Side-chain replacements in a minibinder for elongation factor P

The starting design is a 70-residue helical minibinder that lays its first two helices against strands and loops of its target, elongation factor P from Oleidesulfovibrio alaskensis.

Target sequence: MYSTTDFRRGLRIEIDGTPFEIVDFQHFKPGKGGAIVRTKMRNLLTGRIMDNNFRSGEKVGRPDMENRDMQFLYREDANLVFMDMTTYEQIYMPEETTEGKAGFLKEGQTIRVLLFNGTPLAIELPAALVLEVTETEPGAKGDTVSNVTKPATLETGIVIQVPIFVNQGDKVKVNTDTREYMGRE

Starting design: GPEERTLRAIRREHRRVGADPSLTPAQRQQLFDVLLEGQAAARHLGRAGAPEREFRALLAEVQRRMRAIE

This is the structural model for those sequences.
């Protein structure tokens, strides 16, 4: 159990079975009644931010959340199959739960998986990944138009825009949040 | 195609290994490494347009390595 005196930005708390992350908080003493803590918190199941007032000293739960390093093994139907790198247990995560991040996963990749009560909620990708281009049009044009880009299919199947000088077989660094080309390796 | 058939066979082995309670953690790690290497090799053969016999040889090699661990 936590109390409001434990509050800090980033603290994870549990209210009625729902995990939240504290985004901001402020102590406030109204003219009548006891002191309160005005809190802005993110619902970790939905991603939405909400406001909540706690009484000063109020107790809140500590959610059973953990990060585990897991290795991506393969896809089966609409599920991703991961192996826990410590216990070697396999878990299944619906691909949709990753909100598009699954498009960056390479078989054998170790990632951090967030679990709540043993159920996977999310994956955490590195901010950038290096992936091989498996298909792109040859870059050939002596035109004077700068910043011309073309689509490139990467080894994981995703398509990004790359400069025309990028060729099949090149390894490219990609921003996993924006899907933008960051450079060649 | 031969790539998909090979990957499907490897996925069956992933499920078998994951479900086998008699394997030690060390055996599990070694077997998954073999299977993951097999997946990478199968995808490489597919990109190279390799003939079906190379996929069969790959799967036979994967199976042989797994037997040596088990």

On binder helix 1, R11 rests on target Y74 and R15 forms a salt bridge with target E76. Binder H14 lies against target L73 and Y74 and makes a backbone hydrogen bond with target Q90. On binder helix 2, P25, R28 and Q29 gather around target Y88, F32 covers target L73, M83 and Q90, and L36 meets target L73, E107 and G108. Further along, binder Q39 hydrogen-bonds to the target's L73 backbone and E107, R43 forms a salt bridge with that glutamate, and R47 leans on target T134.

All structures and outcomes here are computed, not measured. Each variant carries replacements in the template, the best binder design so far.

1. Would L36Y/R47G give a stronger or weaker predicted binder? Result: Weaker, in the prediction. The variant has no reliable docked position, so its contacts are unknown. Tyrosine may be too bulky for leucine's place beside target L73, E107 and G108, while glycine removes the side chain that meets target T134 and may loosen helix 2. The starting design remains the template.

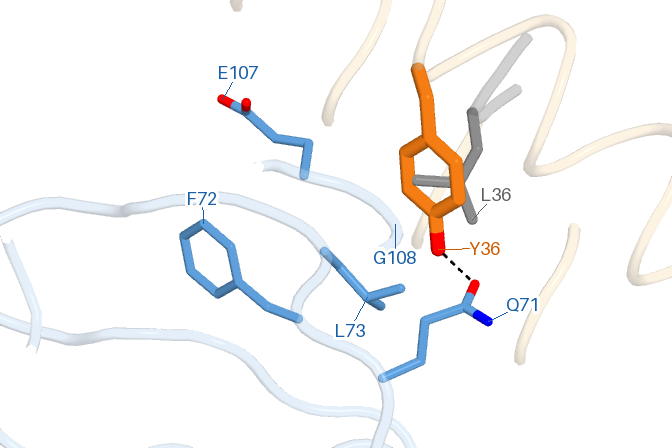
L36Y, with the old side chain in gray, the new one in orange, and target Q71, F72, L73, E107 and G108 in blue. Here and below, any dashes link polar atoms that lie close in one sampled model; the text counts only contacts that most of the models share.

2. Is L36S/Q39Y expected to improve, impair or maintain binding? Result: It is expected to impair binding severely. No dependable complex emerges. Serine offers little to cover the nonpolar target L73, and tyrosine probably cannot reproduce glutamine's hydrogen bonds in the same space. Neither replacement is kept.

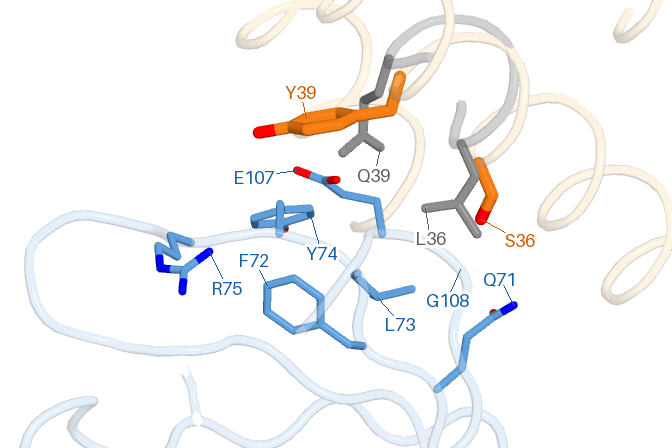
L36S/Q39Y beside target L73, Y74, E107 and G108.

3. Is H44R/G46A predicted to be a poorer binder than the template, or a better one? Result: A better one, by prediction. Neither helix 2 position touches the target steadily before or after, so contacts do not explain the gain. Alanine and arginine both favor helices and may steady the segment beside binder R43. This variant becomes the template.

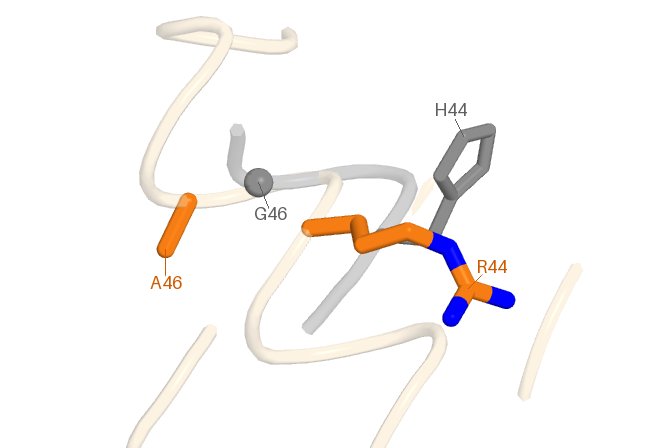
H44R/G46A, with no target residue near enough to be drawn.

4. For R15G/R28S, in which direction does modelled binding move, if at all? Result: Modelled binding moves sharply downward. Binder S28 still lies against target Y88, but G15 loses the salt bridge to target E76 and only grazes target Q90. The missing charge pair and a more flexible helix 1 are plausible causes, though the serine may contribute. The template stands.

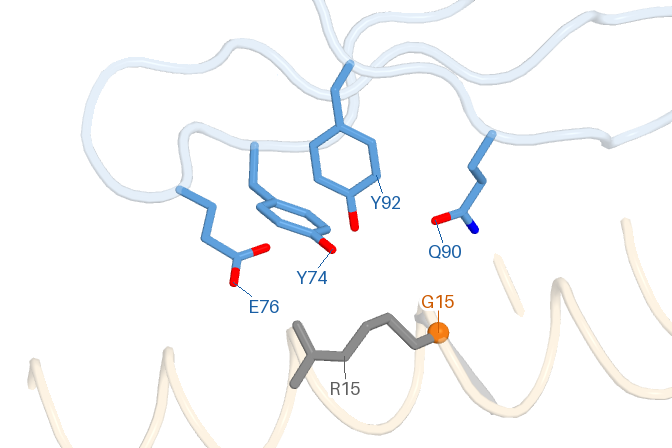
R15G with target Y74, E76, Q90 and Y92.

5. Would passing over R11Y/R43H mean missing a better predicted binder? Result: No, predicted binding declines steeply. Binder Y11 stays on target Y74, and H43 makes a hydrogen bond to target E107 in place of the salt bridge. Elsewhere, binder R15 gains a hydrogen bond to target Y74, and F32 reaches target Y88. These contacts do not readily explain the decline, although losing positive charge near the target's glutamates may matter. The variant is set aside.

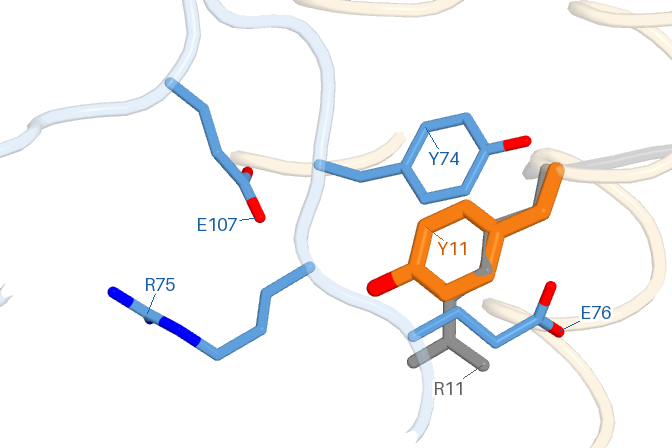
R11Y near target Y74, R75, E76 and E107.

6. What effect does P25M/R28K have on computed binding? Result: A favorable one, as computed binding improves. Near the start of helix 2, proline only brushes target Y88, whereas methionine lies against target T87 and Y88. Binder K28 lacks arginine's steady contact with that tyrosine here. The longer nonpolar side chain at 25 may suit this target loop, but the replacements are not tested separately. Both enter the template.

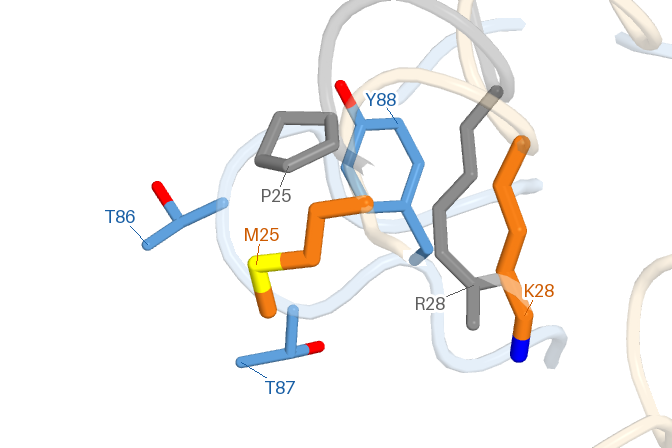
P25M/R28K beside target T86, T87 and Y88.

7. With R15P/Q39H, would you expect a stronger or weaker binder? Result: A much weaker one is predicted. The binder cannot be placed on the target with confidence. Proline removes the charge that pairs with target E76 and probably distorts helix 1, while histidine may not match the hydrogen-bonding geometry of binder Q39. The template is unchanged.

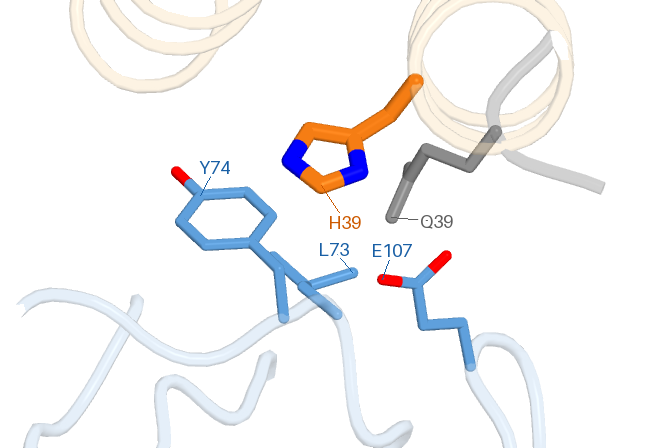
Q39H with target L73, Y74 and E107.

8. Is R11Q/Q39E likely to improve, impair or maintain binding? Result: It greatly impairs predicted binding. No trustworthy docking is found. Glutamate cannot donate the hydrogen bonds that glutamine can, and would put a negative charge beside target E107. Binder position 11 also loses the long, positive side chain that rests on target Y74. Neither replacement goes forward.

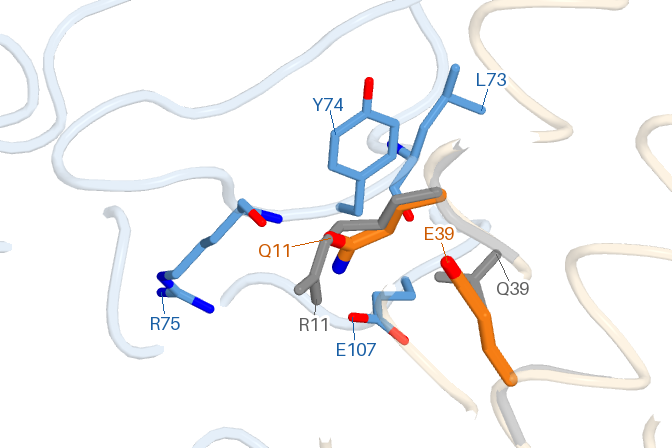
R11Q/Q39E laid onto the earlier design's pose, beside target L73, Y74, R75 and E107.

9. Is R15M/R43L modelled as a poorer binder than the template, or a better one? Result: It is modelled as far poorer. Its placement on the target is uncertain. Methionine and leucine suit helices, but cannot form the salt bridges to target E76 and E107, which suggests that one or both glutamates need a polar partner. The template stays.

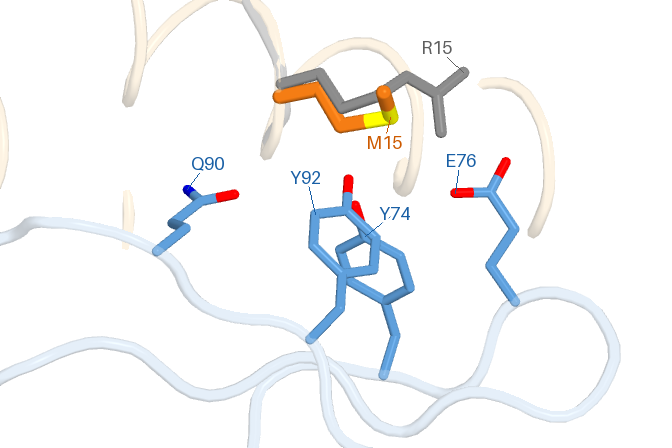
R15M laid onto the earlier design's pose, with target Y74, E76, Q90 and Y92.

10. Which way, if any, does R11Q/Q39R shift predicted binding? Result: Predicted binding shifts far downward. No convincing complex forms. Arginine could complement target E107, yet may be too long to fit where glutamine reaches the target L73 backbone. Because R11Q is also in variant 8, it could account for the loss in both. The template is retained.

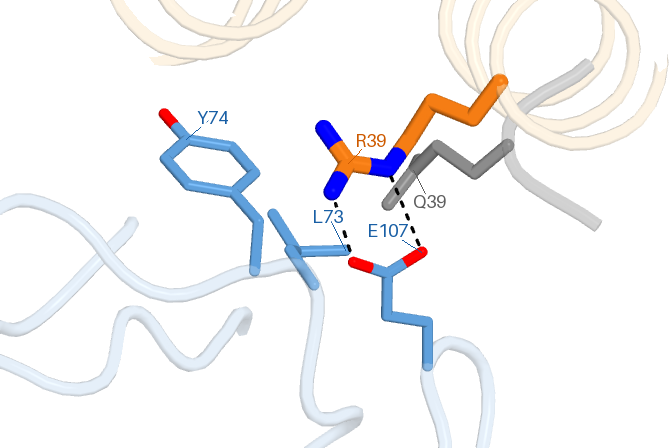
Q39R near target L73, Y74 and E107.

11. Would leaving out G18E/L36N mean missing a better predicted binder? Result: No, computed binding falls a long way. On helix 1, binder E18 meets target E89 and Q90, where glycine only skims Q90. Binder N36 hydrogen-bonds to target Q71 but gives up leucine's fit against target L73, E107 and G108. Lost nonpolar contact, repulsion between the glutamates, or both may outweigh the additions. The variant is dropped.

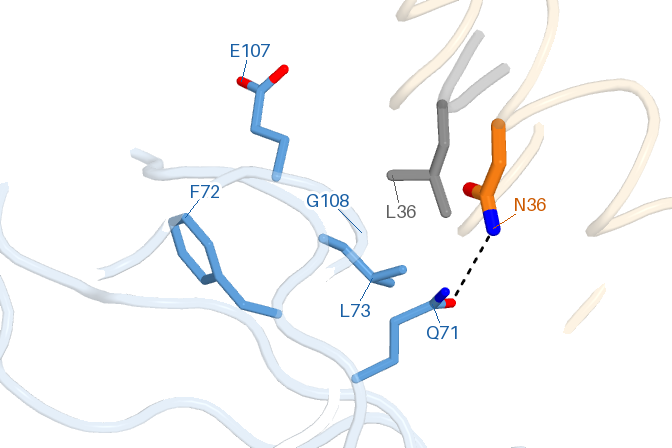
L36N with target Q71, F72, L73, E107 and G108.

12. How would you characterize the effect of F32V/R43H? Result: Favorable, since predicted binding improves. Binder V32 keeps phenylalanine's contact with target M83 but not with target Y88, and H43 trades the salt bridge for a hydrogen bond to target E107. Binder R11 now also lies against target E76 and forms a salt bridge with it. A smaller residue at 32 may let the helices settle differently. R43H is evidently tolerated here, hinting that R11Y is the trouble in variant 5. F32V/R43H joins the template.

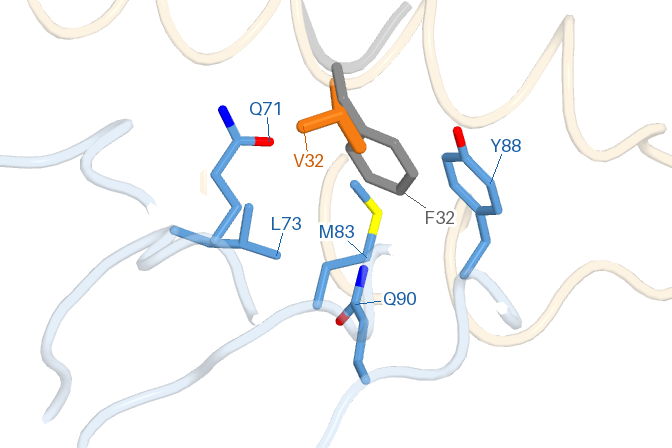
F32V among target Q71, L73, M83, Y88 and Q90.

13. Would Q29K/H43R make a stronger or weaker predicted binder? Result: Neither, as the prediction is comparable to before. Binder K29 stays against target Y88 but loses the hydrogen bond, and R43 restores the salt bridge to target E107. Meanwhile binder R11 lets go of target E76, and Q39 sits less snugly against target E107. Gains and losses may cancel, and the template remains.

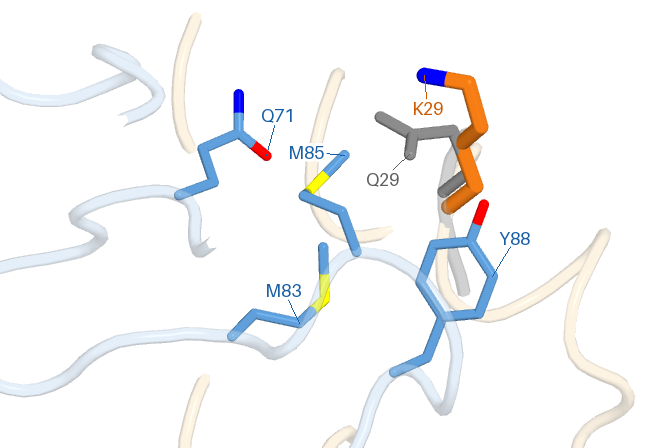
Q29K beside target Q71, M83, M85 and Y88.

14. Should R11L/Q39V be expected to improve, impair or maintain binding? Result: Modelled binding is badly impaired. The variant finds no well-defined position. Leucine cannot pair with target E76, and valine's side chain cannot hydrogen-bond to the target's L73 backbone or E107. Either loss could be responsible, and neither replacement is adopted.

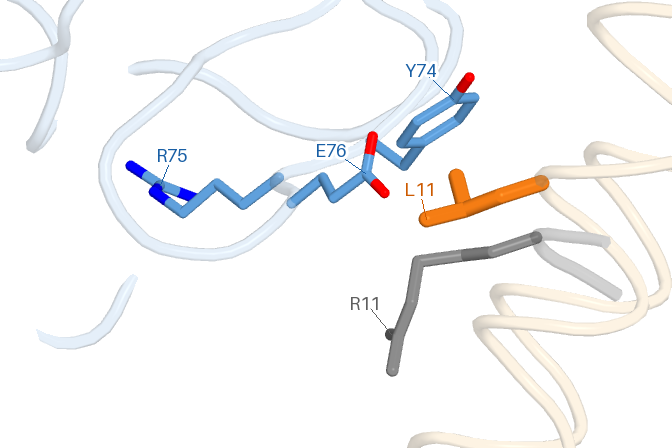
R11L with target Y74, R75 and E76.

15. Is M25P/H43R computed to be a poorer binder than the template, or a better one? Result: It is computed to be about equivalent. Proline, like methionine, rests on target Y88, and binder R43 regains its salt bridge to target E107. Binder Q29 moves its hydrogen bond from target Y88 to target Q71, while binder L36 and Q39 lose close packing with target Q71 and E107, respectively. Methionine therefore seems dispensable in this setting. The template holds.

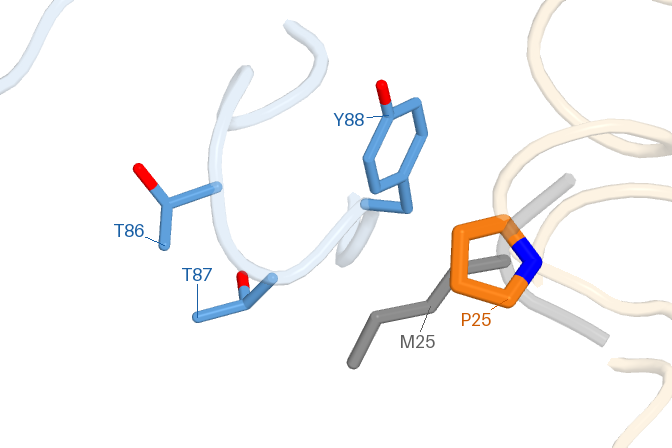
M25P near target T86, T87 and Y88.

The best design overall is variant 12, which carries P25M/R28K/F32V/R43H/H44R/G46A. It is predicted to bind far better than the starting design, with a confidently modelled interface.

Final design: GPEERTLRAIRREHRRVGADPSLTMAQKQQLVDVLLEGQAAAHRLARAGAPEREFRALLAEVQRRMRAIE

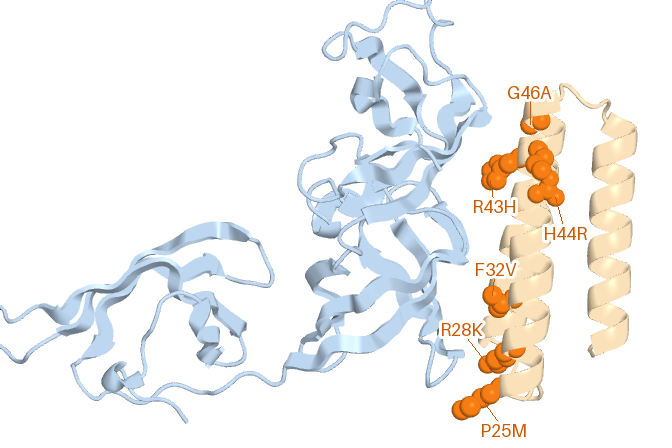
The final complex, with the target in pale blue, the binder in pale orange and the side chains that differ from the start as orange spheres.

What does this target want from a binder? The predictions favor nonpolar contact at target L73 and M83, flanked by polar partners for target E76 and E107. On binder helix 1, that means arginines at 11 and 15 facing target Y74 and E76, alongside H14, which is never varied. On binder helix 2, they favor leucine at 36, glutamine at 39 to link the target's L73 backbone and E107, and histidine or arginine at 43. Valine at 32 is enough to reach target M83. Binder positions 25, 28 and 29, around target Y88, accept some variety, and the helix-friendly pair R44 and A46 is favored without steady target contact.

The predictions disfavor variants that remove either arginine at 11 or 15, replace Q39, or put tyrosine or a small polar residue at 36. Since every variant changes a pair of positions, these preferences for individual residues remain inferences.